# Helical Minibinder Recognition of a MarR Family Transcriptional Regulator

The target is a MarR family transcriptional regulator from Actinomycetes.

Target sequence: MSDDRLTLTERCVLLVLMAEARELTNAELHAIAGLKLDGRYRRNLNDLGLVTSTLVNRAYVHELTDRGAVRCVAELGAQRPDRSGPAGGALYAVLAGLGRYLGDSGHALAELFRPDVAGQVEAAYTHVTRGSGAPVRLAVLRERLDGLPRGDFDRALELLARRDGVHVRSEADQKTLTDADLDAAVVLGGTPRHLLTIEGAR

Starting minibinder sequence: RSRSRRRRRRRRFIRRLLRALFEALKKRFQKQFEDFLKENGIDPDSDDPEDKEIYRQVAKFRKYRLRRYKELFERLEEEAR

Predicted complex (target, then binder):
């Protein structure tokens, strides 16, 4: 009951903590969204069990609880708070649309905020090619991104392949493929792919 | 030569420490999740659709949170070289 009366600021803090999925200081909240969690707002979110705040090196570090995550999911269907202004109105219209989409698709809210794996692969490609647009073997990109789980790399290529100017292709001369190239392949449209090309990389 | 061996030993020590810290974090997160389920009476084997939905949402939130911390620790290990 009482947590249904959170201010817009409190709700935005919960949503930012949900989106970032890690502990944040007030400096980080400010840099991300112009927010700060202190005073009665901090105490209220802590007392409701939605956020834990720990003092580390003279700064509070805030972390969303599991109850806080449930509250963020509930926020997708919540009415905007009083005095939310046009930005708040737009936020809640978008949240309502997201709630319908996630409900229809069966996806959890947290899945919207997984790391930008497509961006990580694109950056590795641009670094390797120095922006030239040359084809790159997927084995090379996987080695450079060896901290990225295989499933995430494969998803990144699926996302990149949808963009104009991005080509994920099979090697035409299969005799040139090493065992590493074969292991690195990504299956798209039922065929193994070995090369990435991004046109117009700046 | 002596500096090269000292740097290798320091790098191995730092990496071991970072892995131990990440494993402790994993254990803390797992206990928090178990406590949440217990406090809210959520049975992951229940056929109750509300319990299943809450479990699904929180489990995914915790999965991506753990992944964010794993990425951080991997970056710190790489910087320690």
């Amino acid at each position: 009951m009482s947590d249904d009366r959170l201010t817009l600021t409190e709700r935005c803090v919960l949503l930012v903590l949900m989106a970032e999925a890690r502990e944040l200081t007030n400096a980080e909240l400010h840099a991300i969204a112009g927010l700060k969690l202190d005073g009665r707002y901090r105490r209220n979110l802590n007392d409701l069990g939605l956020v834990t705040s720990t003092l580390v090196n003279r700064a509070y570090v805030h972390e969303l609880t599991d109850r806080g995550a449930v509250r963020c999911v509930a926020e997708l269907g919540a009415q905007r708070p009083d005095r939310s202004g046009p930005a708040g109105g737009a936020l809640y219209a978008v949240l309502a649309g997201l709630g319908r989409y996630l409900g229809d698709s069966g996806h959890a809210l947290a899945e919207l905020f997984r790391p930008d794996v497509a961006g990580q692969v694109e950056a590795a490609y641009t670094h390797v090619t120095r922006g030239s647009g040359a084809p790159v073997r997927l084995a090379v990109l996987r080695e450079r991104l060896d901290g990225l789980p295989r499933g995430d790399f494969d998803r990144a290529l699926e996302l990149l392949a949808r963009r104009d100017g991005v080509h994920v292709r099979s090697e035409a001369d299969q005799k040139t493929l090493t065992d590493a190239d074969l292991d690195a392949a990504v299956v798209l449209g039922g065929t193994p792919r070995h090369l990435l090309t991004i046109e117009g990389a700046r | 030569r002596s500096r090269s061996r000292r740097r290798r030993r320091r790098r191995r020590f730092i990496r071991r420490l970072l892995r131990a810290l990440f494993e402790a974090l994993k254990k803390r997160f797992q206990k928090q999740f178990e406590d949440f389920l217990k406090e809210n009476g959520i049975d992951p084997d229940s056929d109750d659709p509300e319990d299943k939905e809450i479990y699904r949402q929180v489990a995914k939130f915790r999965k991506y949170r753990l992944r964010r911390y794993k990425e951080l620790f991997e970056r710190l290990e790489e910087e320690a070289r």

No laboratory measurement enters this account: the structures and the effects on binding are all computational predictions.

## p.Ile54Phe + p.Phe61Leu + p.Tyr64Phe

This variant changes three residues in helix 2 of the binder. In the baseline, which is the starting design, Ile54 only grazes the target's Val70. Phe61 lies against target residues Met18, Leu64 and Ala69, and Tyr64 covers target residues Ala110, Glu111, Arg114 and Pro115.

Introduced into the binder together, the three mutations give a predicted affinity that is severely compromised. The model finds no dependable placement for the variant, so its new contacts cannot be read. Leu61 is smaller than phenylalanine and not aromatic, and may fill its nonpolar surroundings less well, but the shared result singles out no mutation. The baseline stands.

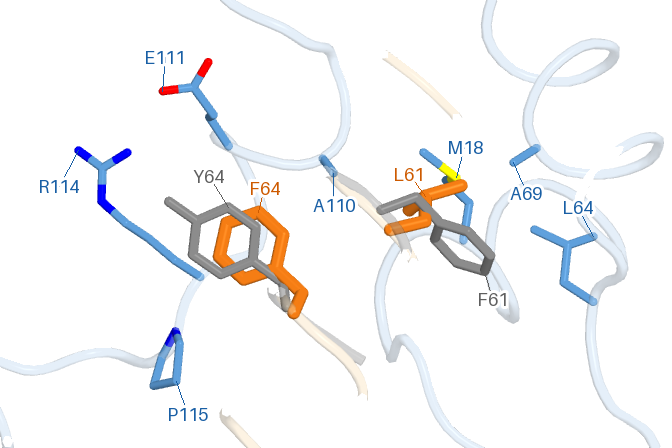
Close-up of p.Phe61Leu and p.Tyr64Phe on the baseline's pose, with old side chains in gray, new ones in orange and target residues, including Met18, Leu64, Ala110 and Pro115, in blue. Throughout, dashed lines are the polar contacts of just the one model drawn; the text follows the consensus of the predictions, so the two can differ.

## p.Arg75Tyr

Arg75 sits towards the end of helix 2 of the binder and has no lasting contact with the target in the baseline. The mutation replaces a long, positively charged side chain with an aromatic, uncharged one.

Predicted affinity for the p.Arg75Tyr variant goes down, and by a large margin. The complex no longer settles into a pose that can be trusted. Since Arg75 does not touch the target to begin with, the contacts do not explain the loss. The baseline is kept.

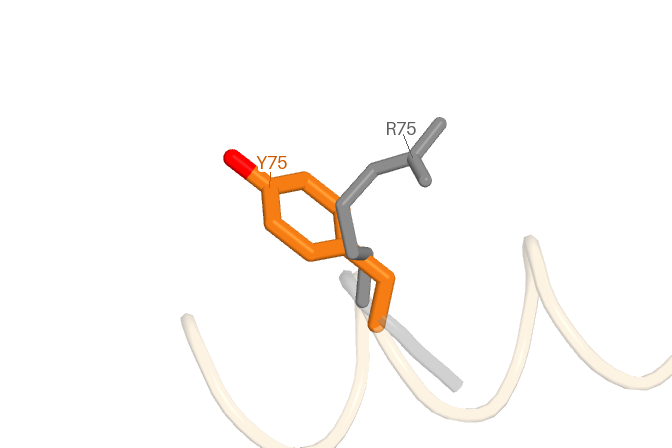
Close-up of p.Arg75Tyr on the baseline's pose, where no target residue is near enough to be drawn.

## p.Val58Pro + p.Tyr64Leu + p.Arg68Leu

All three positions lie in helix 2 of the binder. In the baseline, Val58 rests against the target's Asp66, and Tyr64 covers target residues Ala110, Glu111, Arg114 and Pro115. Arg68 forms a salt bridge with the target's Glu20, and its side chain also hydrogen-bonds to the backbone of target residues Glu20 and Phe113.

Together, p.Val58Pro, p.Tyr64Leu and p.Arg68Leu are predicted to weaken binding greatly. The variant's position on the target is too uncertain to show what the new side chains do. Proline is poorly tolerated inside a helix, so Pro58 may disturb the binder itself, although this test does not separate it from the other two mutations. The baseline remains in place.

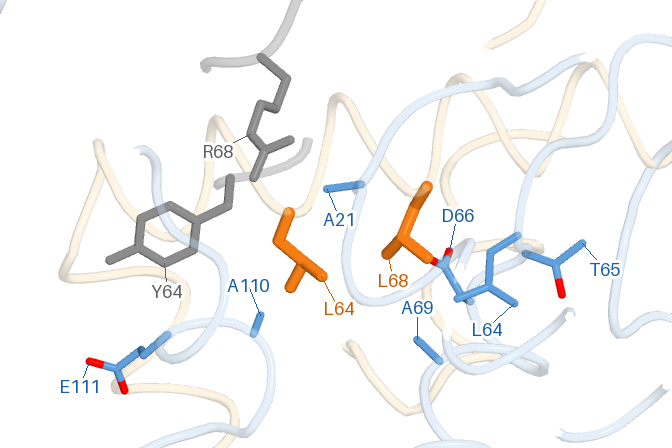
Close-up of p.Tyr64Leu and p.Arg68Leu on the baseline's pose, with target residues including Ala21, Leu64, Ala110 and Glu111.

## p.Gln57Glu

Gln57, in helix 2 of the binder, lies against target residues Val73 and Ala108, while its side chain hydrogen-bonds to the backbone of the target's Leu109. The mutation keeps the side chain's length but exchanges a neutral amide for a negatively charged carboxylate.

What p.Gln57Glu produces, where the target is concerned, is much weaker predicted binding. No credible pose emerges from which to read the contacts of Glu57. A likely reason is that the amide is lost and a charge is placed beside largely nonpolar neighbors. The baseline does not change.

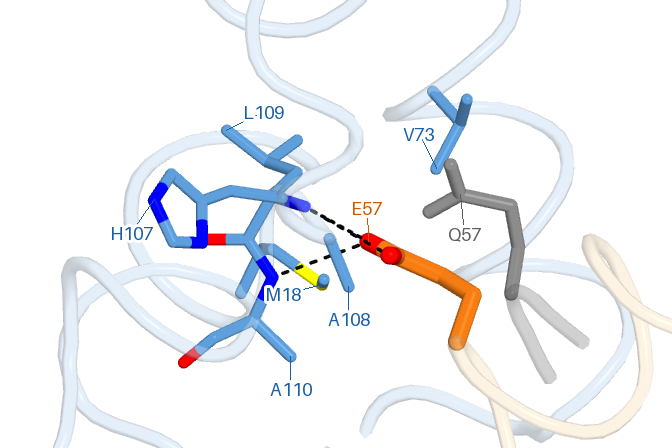
Close-up of p.Gln57Glu, with target residues including Val73, Ala108 and Leu109.

## p.Gln57Ile

The same glutamine is now replaced by a branched, purely hydrophobic residue. The baseline contacts are as before: the target's Val73 and Ala108 lie alongside, and the side chain hydrogen-bonds to the backbone of the target's Leu109.

If p.Gln57Ile is made, the binder is expected to bind the target far worse. Again the modelled complex is not well defined. Isoleucine suits the nonpolar neighbors but cannot form the side-chain hydrogen bond, which suggests that greasy contact alone is not enough here. The baseline is retained.

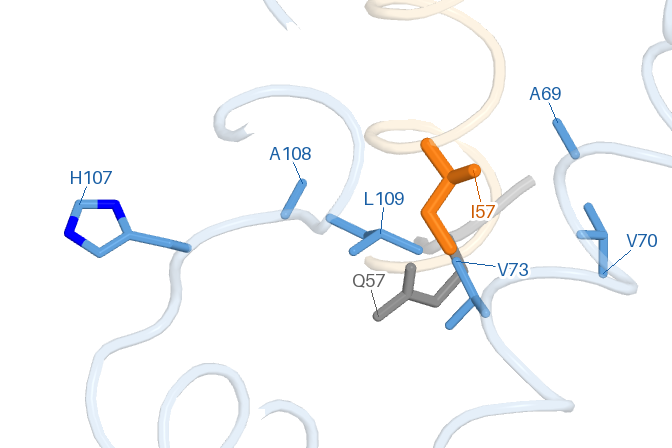
Close-up of p.Gln57Ile, with target residues including Val70, Val73, Ala108 and Leu109.

## p.Gln32Leu + p.Phe36Ser + p.Lys60Tyr

This variant spans both helices of the binder. In helix 1, Gln32 makes slight contact with the target's Asp66, and Phe36 lies against target residues Asp66 and Arg67. In helix 2, Lys60 rests on target residues Ala108 and Glu111.

Our model estimated that p.Gln32Leu + p.Phe36Ser + p.Lys60Tyr strongly diminished binding. It offers no firm view of how the variant would sit. Serine is far smaller than phenylalanine and cannot cover the same surface, which may contribute, but the three effects are not separated. The baseline carries on unaltered.

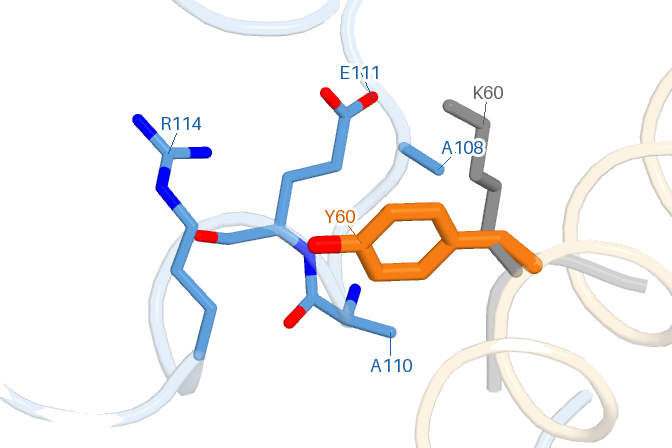
Close-up of p.Lys60Tyr on the baseline's pose, with target residues Ala108, Ala110, Glu111 and Arg114.

## p.Phe61Trp + p.Tyr64Phe + p.Tyr69Trp

Three aromatic residues in helix 2 of the binder give way to other aromatics. In the baseline, Phe61 lies against target residues Met18, Leu64 and Ala69, and Tyr64 against Ala110, Glu111, Arg114 and Pro115. Tyr69 touches target residues Arg22 and Glu23, and its side chain hydrogen-bonds both to the target's Glu63 and to the backbone of the target's Glu23.

With these three mutations introduced, the binder has a predicted affinity that is badly compromised. The contacts are lost from view, as the pose is unreliable. Tryptophan is bulkier than phenylalanine and may not fit at position 61, though the blame could equally lie elsewhere in the set. The baseline holds.

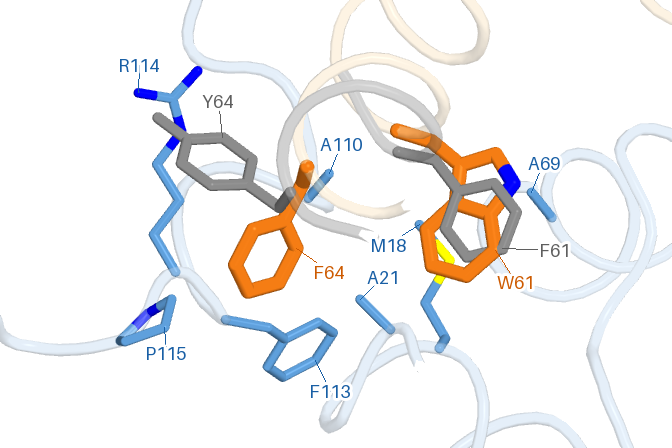
Close-up of p.Phe61Trp and p.Tyr64Phe, with target residues including Met18, Ala69, Phe113 and Pro115.

## p.Arg62Lys + p.Arg65Tyr + p.Glu74Tyr

These positions also belong to helix 2 of the binder. In the baseline, Arg62 forms a salt bridge with the target's Asp66. Arg65 rests against the target's Ala21, forms a salt bridge with the target's Glu63, and hydrogen-bonds through its side chain to the backbone of the target's Leu64. Glu74 has no steady contact with the target.

Predicted affinity for the p.Arg62Lys + p.Arg65Tyr + p.Glu74Tyr variant goes down steeply. The model cannot place the altered binder with any assurance. Lys62 keeps its positive charge, whereas Tyr65 gives up the charge that faced Glu63. That loss is a reasonable suspect, but it is not isolated. The baseline is unchanged.

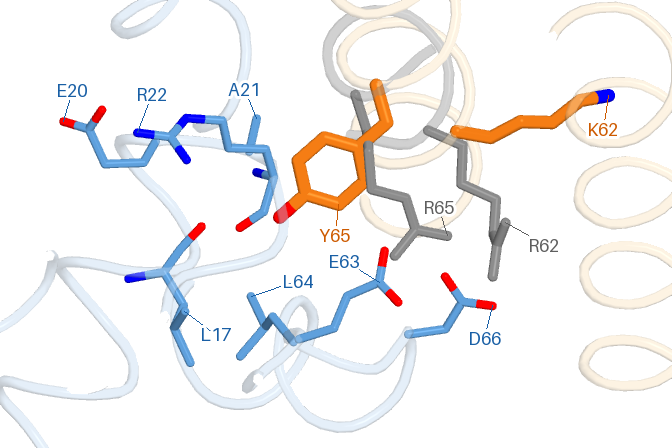
Close-up of p.Arg62Lys and p.Arg65Tyr on the baseline's pose, with target residues including Ala21, Glu63, Leu64 and Asp66.

## p.Leu25Ile + p.Lys27Ala + p.Val58Ala

Leu25 and Lys27 lie in helix 1 of the binder and make no steady contact with the target. Val58, in helix 2, rests against the target's Asp66.

The combination p.Leu25Ile + p.Lys27Ala + p.Val58Ala is predicted to weaken binding by a wide margin. The resulting pose is too doubtful to interpret. Ala58 is smaller than valine, but so modest a trim next to Asp66 hardly accounts for such a large drop, and the contacts leave it unexplained. The baseline persists.

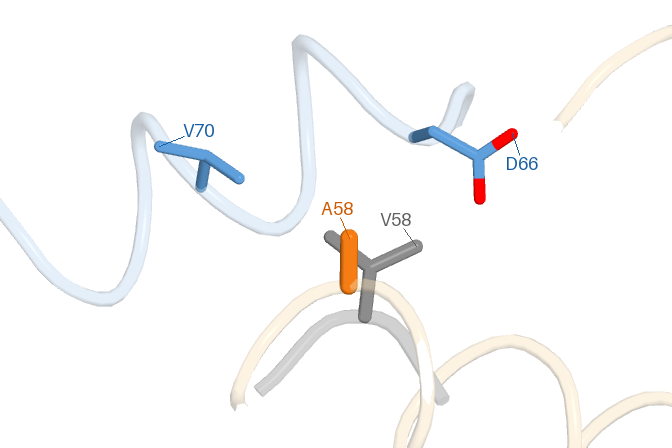
Close-up of p.Val58Ala, with target residues Asp66 and Val70.

## p.Arg56Tyr + p.Gln57Ile + p.Tyr69Glu

In helix 2 of the binder, the side chain of Arg56 hydrogen-bonds to the backbone of the target's Gly106. Gln57 holds its place against target residues Val73 and Ala108, with its hydrogen bond to the backbone of Leu109. Tyr69 meets target residues Arg22, Glu23 and Glu63.

What the three mutations produce, where the target is concerned, is much weaker predicted binding. No clear complex forms in the model. Here p.Gln57Ile is already predicted to be very damaging alone on this same baseline, so it could account for the result without help from the others. Whether they add to the harm cannot be told. The baseline stays.

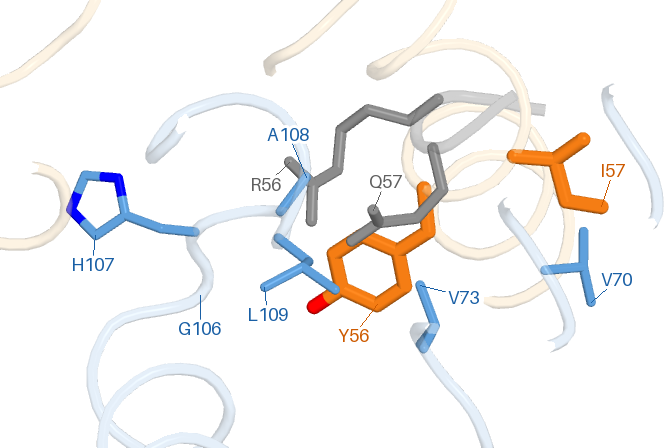
Close-up of p.Arg56Tyr and p.Gln57Ile, with target residues including Val73, Gly106, Ala108 and Leu109.

## p.Phe36Asn

Phe36, in helix 1 of the binder, lies against the target's Asp66 and Arg67. The mutation exchanges its aromatic ring for a smaller, polar amide.

If p.Phe36Asn is made, the binder is expected to bind the target much worse. The model gives no trustworthy account of where Asn36 would go. The likely reason is the loss of aromatic bulk, which asparagine does not replace. The baseline is kept.

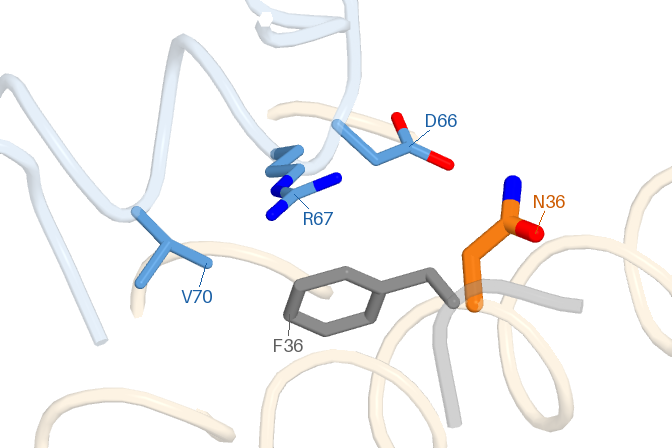
Close-up of p.Phe36Asn, with target residues Asp66, Arg67 and Val70.

## p.Leu72Ile

Leu72 lies in helix 2 of the binder and has no steady contact with the target. The mutation preserves size and hydrophobicity, and only moves the branch point of the side chain.

Our model estimated that p.Leu72Ile boosted binding, a plain gain. Ile72 now makes slight contact with the target's Arg22, and the binder's Arg68 also comes to rest against Arg22. Two positive charges close together should not help, so the contacts do not clearly explain the improvement. The variant becomes the new baseline, and Ile72 is carried forward.

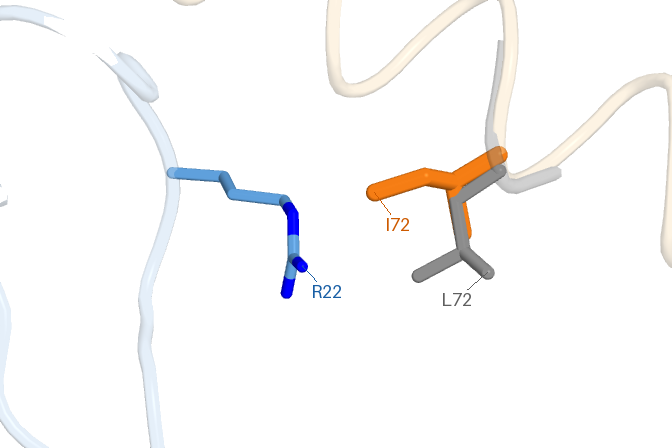
Close-up of p.Leu72Ile, with the old binder laid onto the new pose and the target's Arg22 shown.

## p.Arg56Asn + p.Gln57Trp + p.Tyr64Thr

On the baseline with Ile72, the side chain of the binder's Arg56 hydrogen-bonds to the backbone of target residues Gly106 and His107. Gln57 keeps its contacts with target residues Val73, Ala108 and Leu109, and Tyr64 still covers Ala110, Glu111, Arg114 and Pro115. All three binder residues are in helix 2.

Introduced together, the mutations give a predicted affinity that is heavily compromised. The variant has no well-supported pose. Trp57 is much larger than glutamine and lacks its amide, a likely burden at this position, but the other two changes may share the blame. The Ile72 design remains the baseline.

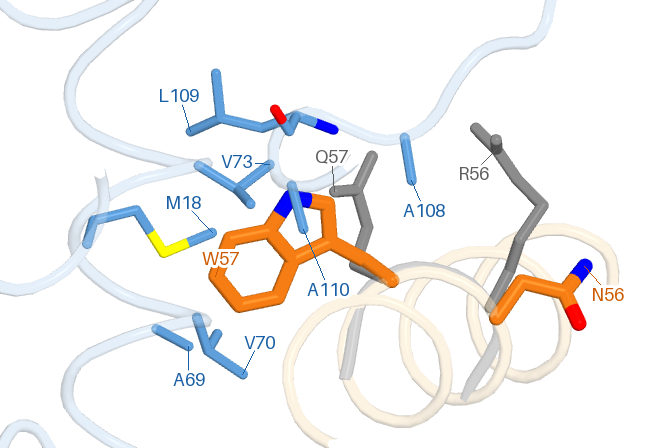
Close-up of p.Arg56Asn and p.Gln57Trp on the baseline's pose, with target residues including Val73, Ala108, Leu109 and Ala110.

## p.Glu74Asn

Glu74, in helix 2 of the binder, makes only slight contact with the target's Arg144 in the current baseline. The mutation removes its negative charge while leaving a polar side chain of similar shape.

Predicted affinity for the p.Glu74Asn variant goes up clearly. Asn74 touches Arg144 as lightly as before, but the binder's Glu78 now forms a salt bridge with that same arginine. Perhaps removing one acidic side chain leaves Arg144 freer to pair with the other. Asn74 joins Ile72 in the new baseline.

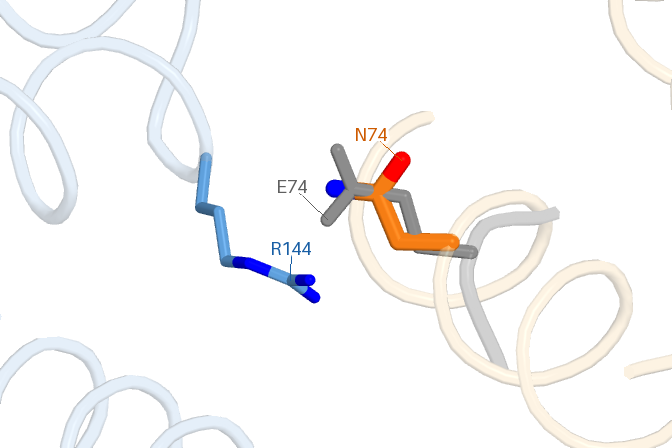
Close-up of p.Glu74Asn, with the target's Arg144.

## p.Tyr64Leu

Tyr64, in helix 2 of the binder, covers target residues Ala110, Glu111, Arg114 and Pro115. Leucine is smaller, and has neither the ring nor the hydroxyl.

On this baseline, p.Tyr64Leu is predicted to have almost no effect on binding. Leu64 turns to target residues Ala21, Ala110 and Phe113. Nearby, the binder's Arg62 loses its salt bridge with the target's Asp66, while Arg68 gains a hydrogen bond to the backbone of the target's Ala19. These gains and losses may roughly cancel. The baseline, with Tyr64, is retained.

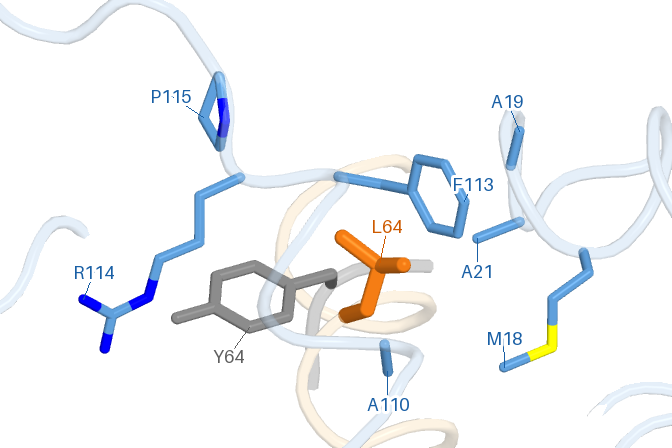
Close-up of p.Tyr64Leu, with target residues including Ala21, Ala110, Phe113 and Pro115.

## p.Phe29Asn + p.Arg67Ile + p.Lys70Arg

Phe29, in helix 1 of the binder, grazes the target's Glu63. In helix 2, Arg67 lies against the target's Pro115 and forms a salt bridge with the target's Asp152, while Lys70 makes slight contact with the target's Asp146.

What this combination produces, where the target is concerned, is tighter predicted binding, a plain improvement. Asn29 has no steady contact. Ile67 gives up the salt bridge but lies against target residues Pro115, Leu148 and Pro149. Arg70 reaches target residues Leu145, Asp146 and Leu148, and its side chain hydrogen-bonds to the backbone of Asp146. The binder's Lys26 also gains a salt bridge with Asp146. The broader contact around Asp146 and Leu148 probably helps, but the credit cannot be divided. All three mutations enter the baseline.

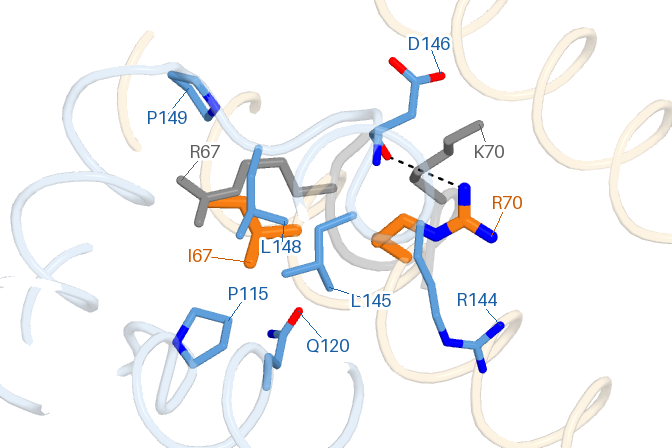
Close-up of p.Arg67Ile and p.Lys70Arg, with target residues including Pro115, Asp146, Leu148 and Pro149.

## p.Tyr64Phe

In the updated baseline, Tyr64 of helix 2 still covers target residues Ala110, Glu111, Arg114 and Pro115. The mutation removes only its hydroxyl group.

If p.Tyr64Phe is made, the binder is expected to bind the target about equally well. Phe64 keeps the same four target neighbors, which suggests that the hydroxyl contributes little. The baseline is not replaced.

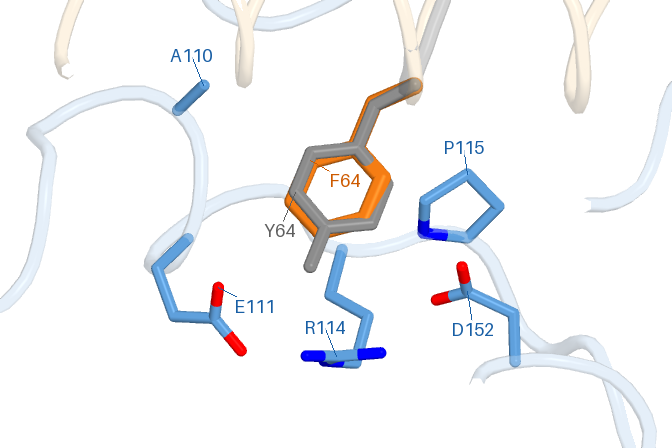
Close-up of p.Tyr64Phe, with target residues Ala110, Glu111, Arg114, Pro115 and Asp152.

## The Final Design

The best design carries p.Phe29Asn, p.Arg67Ile, p.Lys70Arg, p.Leu72Ile and p.Glu74Asn, and its predicted affinity is far better than that of the starting binder.

Final minibinder sequence: RSRSRRRRRRRRFIRRLLRALFEALKKRNQKQFEDFLKENGIDPDSDDPEDKEIYRQVAKFRKYRLIRYREIFNRLEEEAR

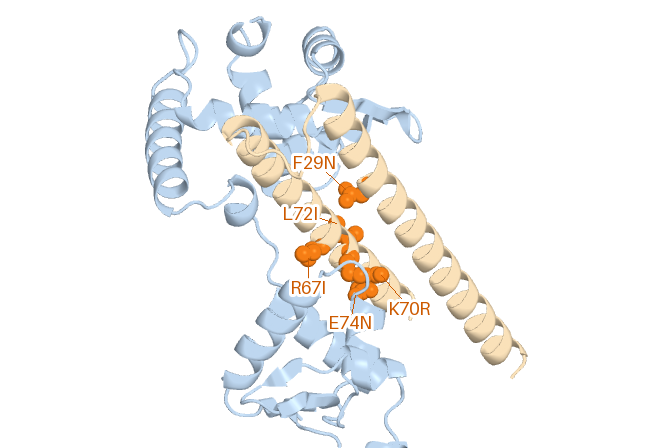
The whole final complex, with the target in pale blue, the binder in pale orange and the side chains that differ from the start as orange spheres.

## What This Target Wants from a Binder

The predictions favor a binder whose helix 2 carries most of the interface, with support from helix 1. The clearest demand is at position 57, beside the target's Val73, Ala108 and Leu109. Glutamine is favored there; glutamate and isoleucine are each predicted to be very harmful alone, and tryptophan fares badly in company. Position 36 favors phenylalanine against the target's Asp66 and Arg67: asparagine alone is strongly disfavored, and serine fails within a group.

Position 64 is more forgiving. Leucine and phenylalanine each match tyrosine on the later baselines, so a sizable hydrophobic side chain seems sufficient. At position 61, phenylalanine is the cautious choice, since leucine and tryptophan appear only in failing combinations.

Around the target's acidic residues Glu63, Asp66 and Asp146, the final model places basic side chains: Arg28 and Arg65, Arg62, and Lys26, respectively. Keeping these charges is sensible, though none is tested alone. Near the target's Arg144, asparagine at position 74 is favored over glutamate, with Glu77 and Glu78 left to form salt bridges. Isoleucine at 67 and arginine at 70 suit the surface around the target's Leu148, but their benefit is shared with asparagine at 29.

Some preferences lie beyond what contacts explain. Isoleucine is favored at position 72, and Arg75 is best left alone despite having no steady contact in the starting model. The changes to avoid are a charged or purely hydrophobic replacement for Gln57, a small polar one for Phe36 and, more tentatively, proline within helix 2.